# Replacing residues in a nanobody against ribosomal protein bL17

The target is large ribosomal subunit protein bL17 from Flavobacteriales incertae sedis, possibly a single domain of it: MRHKKKINHLGRKVGHRKNLIANMACSLITNKSNSINTTLSKAKELRKFIEPLFTISKNNNTHSHRILFSYLKSKFAIYHLFKNITPKIIERYGGYTRIIKIGSRLGDGAKTAIIELVV

The starting binder is a nanobody (VHH): EVQLVESGGGLVQPGGSLRLSCTTSTSSLDDYAFGWYRQAPGKQRELVASIIGGDYTDYADSMKGRFTISRDNARNTVFLEMNNLTTEDTAVYYCNAINISSPGYPPEYWGQGTQVTVSS

Co-folded model of the target and the binder:
Amino acid sequence: MRHKKKINHLGRKVGHRKNLIANMACSLITNKSNSINTTLSKAKELRKFIEPLFTISKNNNTHSHRILFSYLKSKFAIYHLFKNITPKIIERYGGYTRIIKIGSRLGDGAKTAIIELVV
Amino acid sequence: EVQLVESGGGLVQPGGSLRLSCTTSTSSLDDYAFGWYRQAPGKQRELVASIIGGDYTDYADSMKGRFTISRDNARNTVFLEMNNLTTEDTAVYYCNAINISSPGYPPEYWGQGTQVTVSS
């Protein structure tokens, strides 16, 4: 908690990082494979962000839609979430995603992973 | 089953501040998504701020920079700090909780609301 600030080499606000994670979540929800190749660090952060949202989506009511929109910022992603994802996960309680570690990227050595929906 | 009790509302002058409290009957705040909503007379209930799992917060655009949602795990309480209040902030404020750790359909809970009135 005391060390929550990530290094922002360009001096960007913390809000920019939050927008990046929200965009990744929308991509996970909407892409054909429901799968993203990214760094291990980002995959873990995305899982922490999106897992509660998947649980909230099980309640198909006005308040859940407002909360989901406030975090995802995309009507298209929310439509796809309720239409295509929520029915597949309704019987599950957590554990909606998995992370598959791939290894280090050659250029900068960053650890990479795939995060994907578990159905 | 979770009980939510809002407090801290009242009458305040424009430019003033209030801190709303939502005392919960749960000892496990990390299991919930909490939200503050408000409803002014003749308007729809709107999301003001939310906090999910202790790490993620978000605010309606008009409240950004003026309002802060937070929580105190030791007191099982969620707060809304409201600064630079205007008459447009006059509304009943409601605490909401969704159990994000529950199996199946997540239970949702509402408090009874607390009135905030901003008036000279």

The site is largely helical. It includes the target's Phe49, Pro52, Ile56 and Tyr71, several lysines, and loops bearing Asn59, Asn61, Glu91 and Tyr93. Numbering runs sequentially along each chain, without an antibody scheme.

All structures and outcomes here come from computation, not measurement. Each round changes the template, meaning the best binder so far, and is judged against it.

## Round 1: I98L

Ile98, in the binder's CDR3, rests against the target's Ile56. Could I98L boost predicted affinity?

No, it likely reduces binding sharply, and no reliable pose emerges. Leucine is just as hydrophobic but branches farther from the backbone, so shape probably matters here.

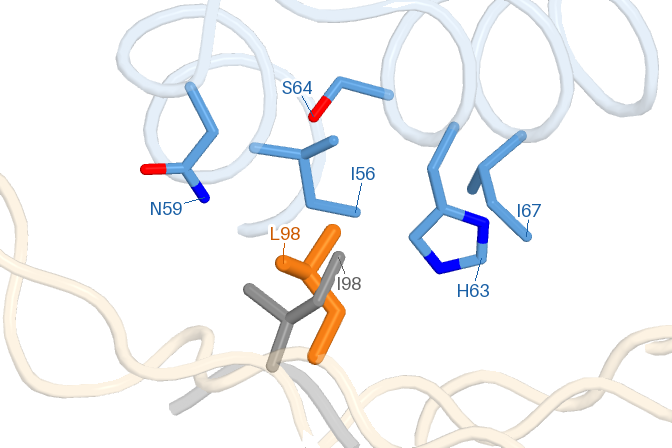
I98L, with the old side chain gray, the new one orange and target residues, including Ile56 and Ile67, blue. Dashes in these pictures mark polar contacts in a single prediction; the text counts only contacts that most of the models share.

## Round 2: I100V

Ile100, also in CDR3, touches the target's Pro52, Thr55 and Ile56. Would I100V leave the nanobody binding any differently?

Essentially no differently, by prediction, so the template stays. Valine keeps those partners and adds a backbone hydrogen bond to Thr55, while some CDR2 contacts shift. The smaller branched side chain apparently suffices.

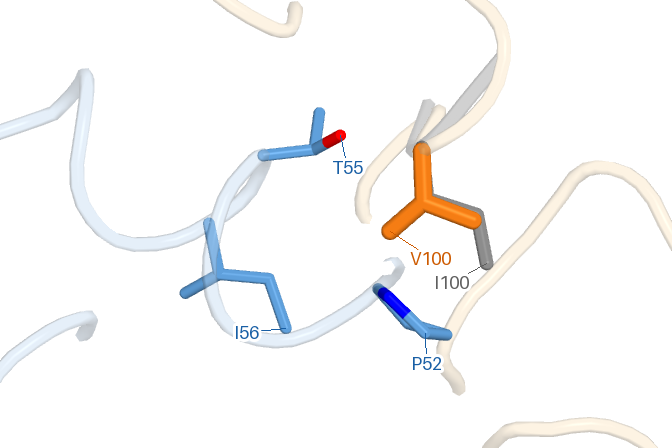
I100V beside the target's Pro52, Thr55 and Ile56.

## Round 3: Y56S

Tyr56 in CDR2 lies against the target's Lys48 and Phe49, and its backbone hydrogen-bonds to the target's Tyr71. Which is predicted to bind more tightly, Y56S or the template?

The template, by a wide margin. The variant cannot be placed with confidence, plausibly because serine is too small to cover the surface the ring did.

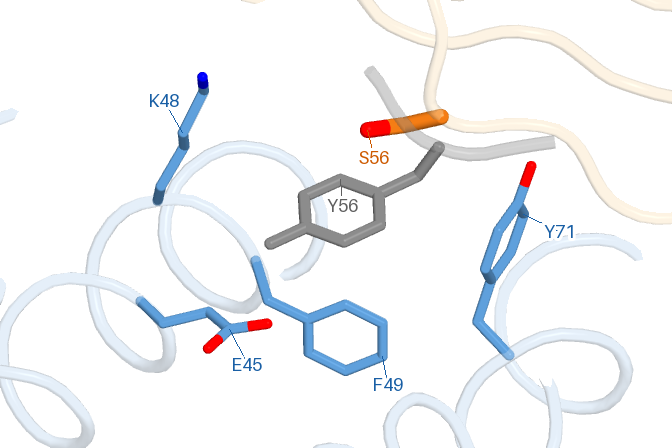
Y56S laid onto the template's pose, near the target's Lys48, Phe49 and Tyr71.

## Round 4: E108D

Glu108 in CDR3 hydrogen-bonds to the target's Asn61. Does E108D make a better or a worse binder?

A worse one, in the prediction, with an uncertain pose. Aspartate keeps the charge but is one carbon shorter, so it may fall short of Asn61.

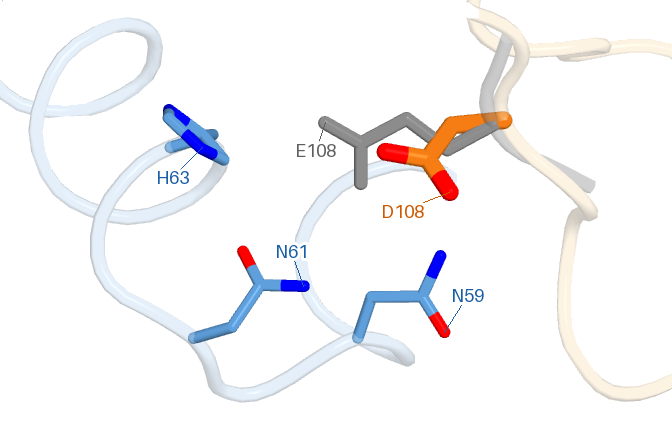
E108D near the target's Asn59, Asn61 and His63.

## Round 5: I52E

Ile52 in CDR2 sits against the target's Pro52 and Tyr71. True or false: I52E would favor binding.

False; it is predicted to disfavor binding strongly, and no dependable pose is found. Burying a charge between those rings probably costs too much.

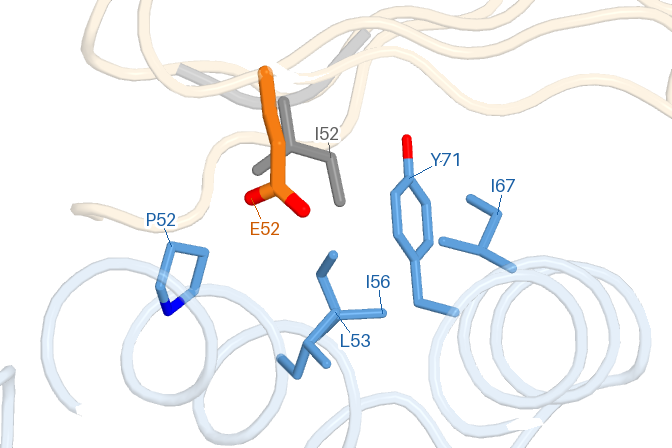
I52E laid onto the template's pose, near the target's Pro52, Leu53 and Tyr71.

## Round 6: Y56K

The binder's Tyr56 still covers the target's Lys48 and Phe49. Could Y56K raise predicted affinity?

No, it likely lowers it greatly, leaving the pose unresolved. Like serine, lysine lacks a flat ring, which suggests that length is no substitute. Its charge may also repel Lys48.

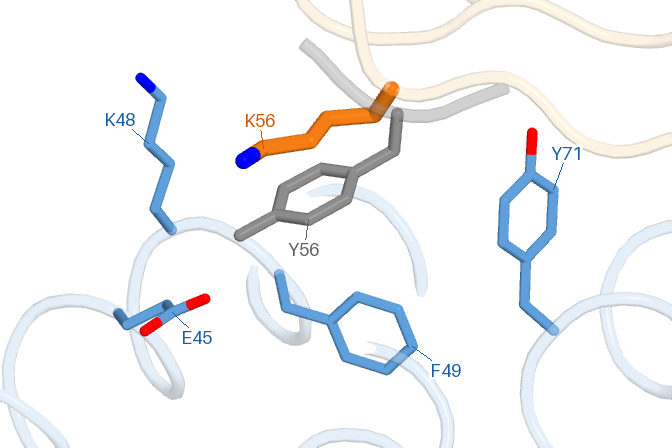
Y56K laid onto the template's pose, near the target's Glu45, Lys48 and Phe49.

## Round 7: G104E

Gly104 in CDR3 makes a backbone hydrogen bond to the target's Lys58. Would G104E change how the nanobody binds?

Yes, it is expected to bind more weakly, and its placement is unclear. Although a lysine is close, the new acid may be repelled by the target's Glu91.

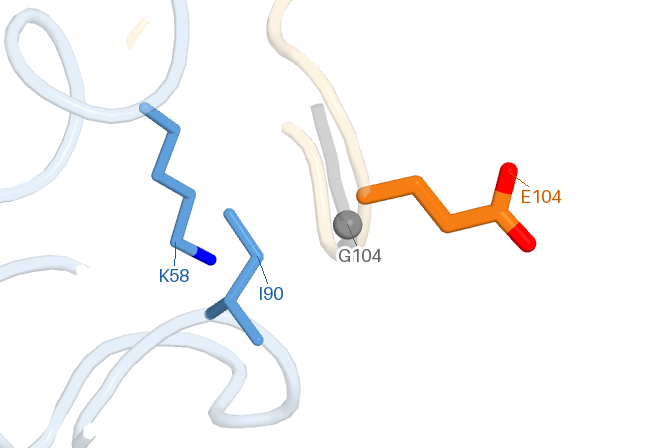
G104E near the target's Lys58 and Ile90.

## Round 8: P103I

Pro103 in CDR3 leans on the target's Tyr93. Between P103I and the template, which should bind more tightly?

The template is predicted to, by far, and the variant has no trustworthy pose. Isoleucine's branched bulk may suit this turn poorly, though the contacts do not settle the cause.

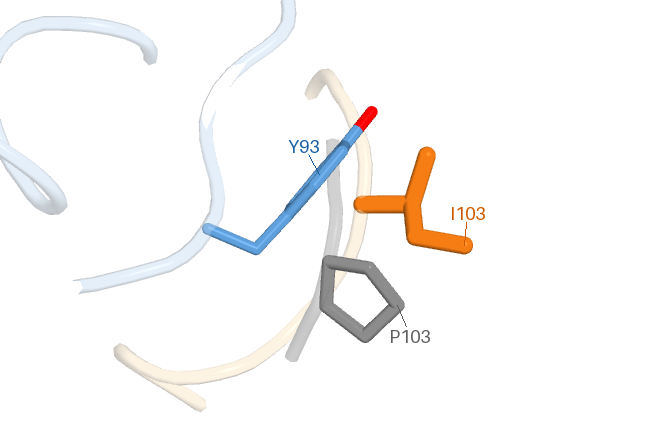
P103I beside the target's Tyr93.

## Round 9: S50G

Ser50 in CDR2 touches the target's Tyr71 and hydrogen-bonds to it through both side chain and backbone. Is S50G a better or a worse binder?

A much worse one, as modelled, with no convincing pose. Glycine removes the hydroxyl and may loosen the strand that holds Tyr71.

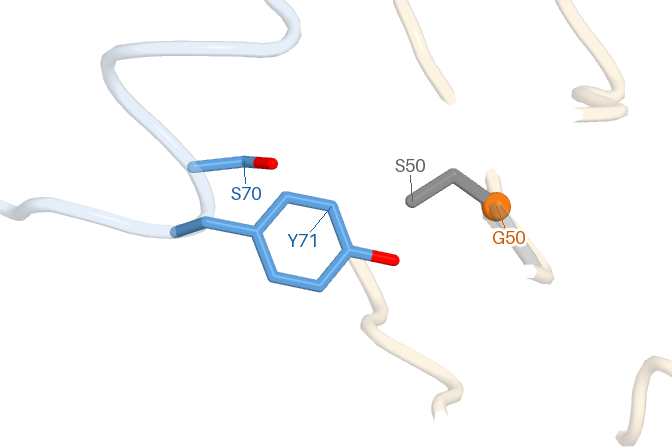
S50G laid onto the template's pose, beside the target's Ser70 and Tyr71.

## Round 10: P103N/G104K

The binder's Pro103 meets the target's Tyr93, while Gly104 bonds through its backbone to the target's Lys58. True or false: P103N/G104K would favor binding.

True, by prediction, and this variant becomes the template. Asn103 takes over the backbone bond to Lys58, which the binder's Tyr105 stops touching. Lys104 lies along the target's Ile90 and forms a salt bridge with Glu91. That pairing would fit glutamate's poor showing at 104, but neither replacement is tested alone, so the credit belongs to the pair.

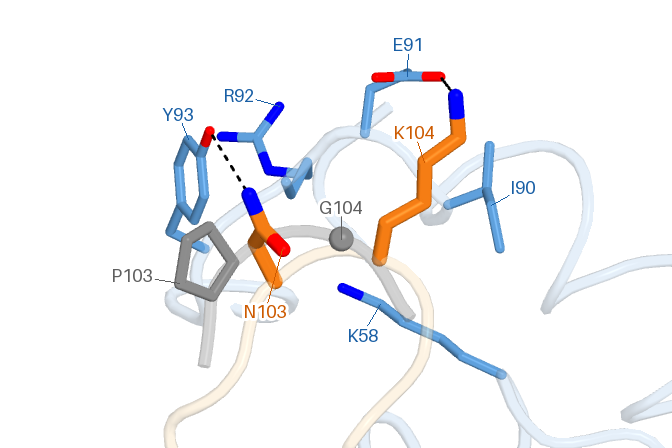
P103N/G104K near the target's Lys58, Ile90, Glu91 and Tyr93.

## Round 11: D55S

Asp55 in CDR2 touches the target's Lys48 and forms a salt bridge with it. Could D55S strengthen binding?

No, predicted binding stays level, and the template is unchanged. Serine makes no lasting target contact, while the binder's Tyr56 gains packing against the target's Tyr71. The bridge may be worth little because water competes for both charges.

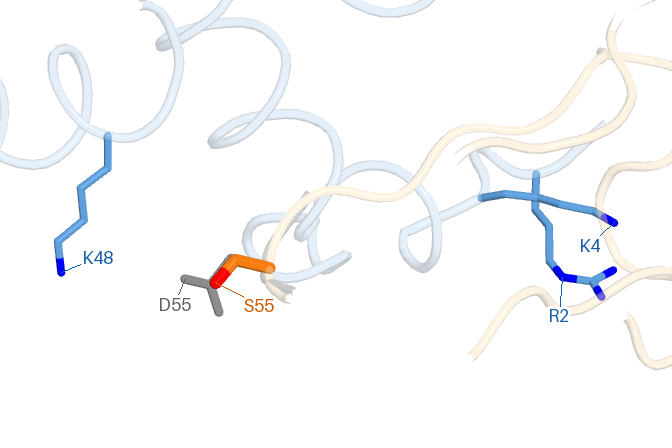
D55S with the target's Arg2, Lys4 and Lys48.

## Round 12: D58T

Asp58 in CDR2 forms salt bridges with the target's Lys18 and Lys73 and rests on its Ser70 and Tyr71. Would D58T alter binding?

Yes, it is predicted to bind more strongly, and it joins the template. Threonine gives up the bridges, keeps the packing and hydrogen-bonds to the backbone of Ser70. The binder's Glu108 also gains a hydrogen bond to the target's Asn59. A neutral hydroxyl may be easier than a charge to tuck against this helix.

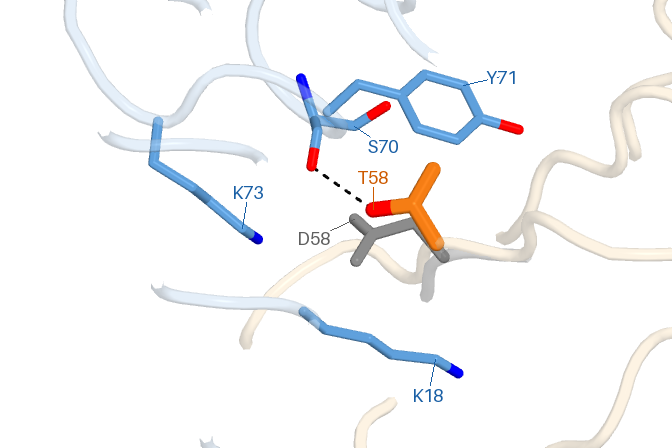
D58T among the target's Lys18, Ser70, Tyr71 and Lys73.

## Round 13: D55N

The binder's Asp55 still pairs with the target's Lys48. Which is expected to bind more tightly, D55N or the template?

Neither; they look equivalent in the prediction, so aspartate stays. Asparagine, like serine, holds no steady contact, again suggesting that this salt bridge is dispensable.

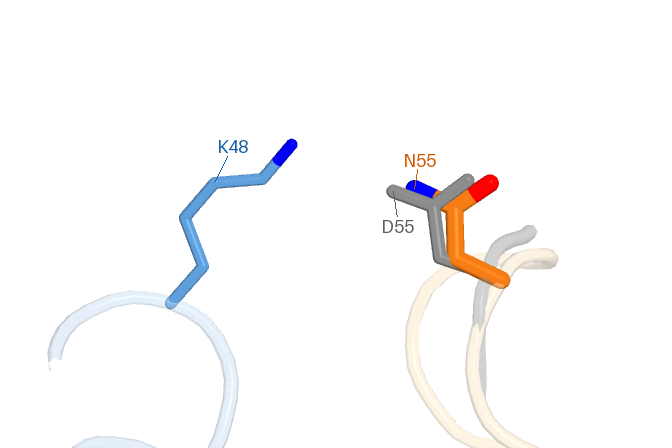
D55N near the target's Lys48.

## Round 14: Y56F

In the current template, Tyr56 hydrogen-bonds to the backbone of the target's Glu45, alongside its contacts with Lys48, Phe49 and Tyr71. Does Y56F make a better or a worse binder?

A better one, as computed, and it is carried forward. Phenylalanine now packs against Glu45 as well as Lys48 and Phe49, and keeps the backbone bond to Tyr71. The hydroxyl's bond disappears, as does the one from the binder's Glu108 to the target's Asn59. Together with serine and lysine, this suggests that the ring is what counts.

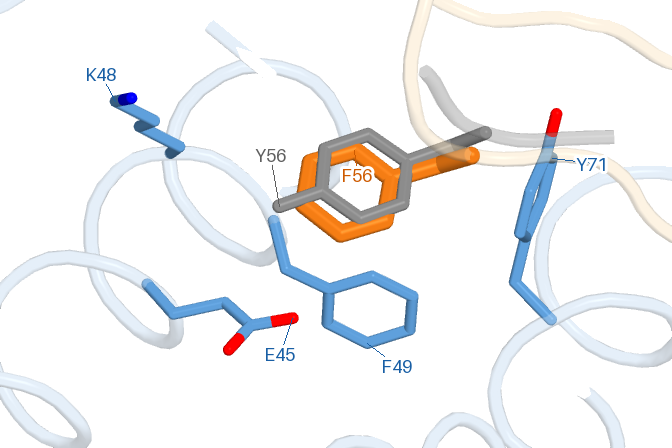
Y56F beside the target's Glu45, Lys48, Phe49 and Tyr71.

## Round 15: G54D

Gly54 in CDR2 has no consistent contact with the target. True or false: G54D would favor binding.

False; predicted binding is unaffected, and the template keeps glycine. Aspartate finds no regular partner either, so it probably faces solvent.

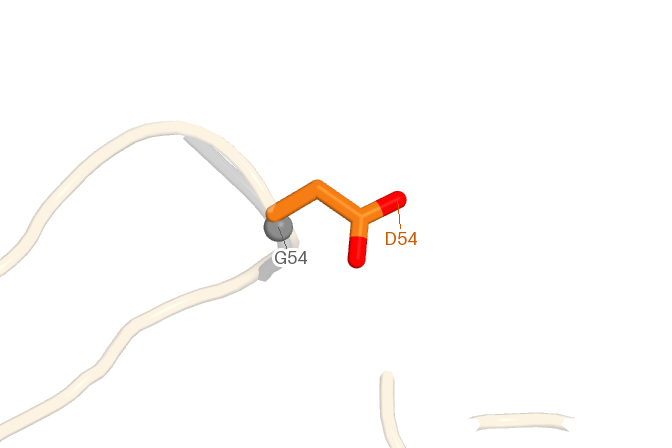
G54D, with no target residue close enough to draw.

## Round 16: Y105G

Tyr105 in CDR3 packs against the target's Ile90. Could Y105G boost predicted affinity?

No, it likely reduces binding, so tyrosine stays. Glycine loses that contact, and the binder's Lys104 loses its bridge to the target's Glu91, although framework Tyr37 gains contact with the target's His63. The ring may help hold the loop in position.

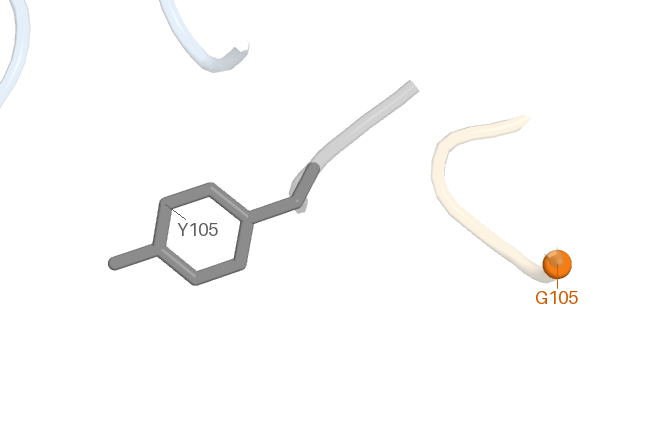
Y105G, with the old binder laid onto the new pose and no target residue close enough to draw.

## What this target wants from a binder

The best design comes from round 14 and carries Y56F/D58T/P103N/G104K: EVQLVESGGGLVQPGGSLRLSCTTSTSSLDDYAFGWYRQAPGKQRELVASIIGGDFTTYADSMKGRFTISRDNARNTVFLEMNNLTTEDTAVYYCNAINISSNKYPPEYWGQGTQVTVSS

It is predicted to bind far better than the starting nanobody, though its modelled interface is only moderately confident.

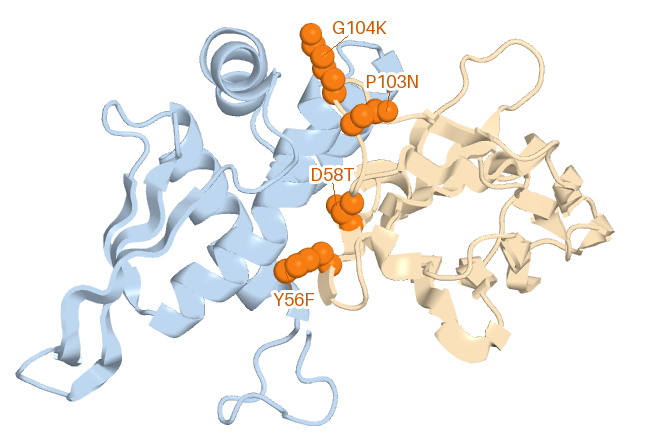
The whole final complex, with the target pale blue, the binder pale orange and side chains that differ from the start as orange spheres.

In CDR2, the predictions favor a close fit around the target's Tyr71, with a small hydroxyl at binder position 50, hydrophobic isoleucine at 52 and neutral threonine at 58. Position 56 does best with phenylalanine over the target's Lys48 and Phe49.

In CDR3, they favor isoleucine at 98 and isoleucine or valine at 100, against the target's Ile56. The binder's Asn103/Lys104 pair and Tyr105 suit the patch formed by the target's Ile90, Glu91 and Tyr93, while Glu108 reaches the target's Asn61.

The predictions argue against an acid at binder position 52 or 104, losing the ring at 56 or 105, glycine at 50 and isoleucine at 103. Even the conservative I98L and E108D fare poorly. Positions 54 and 55 tolerate the replacements tried. Despite the target's many lysines, the modelled gains do not come from adding acids to the binder, and close packing appears to matter more than most salt bridges.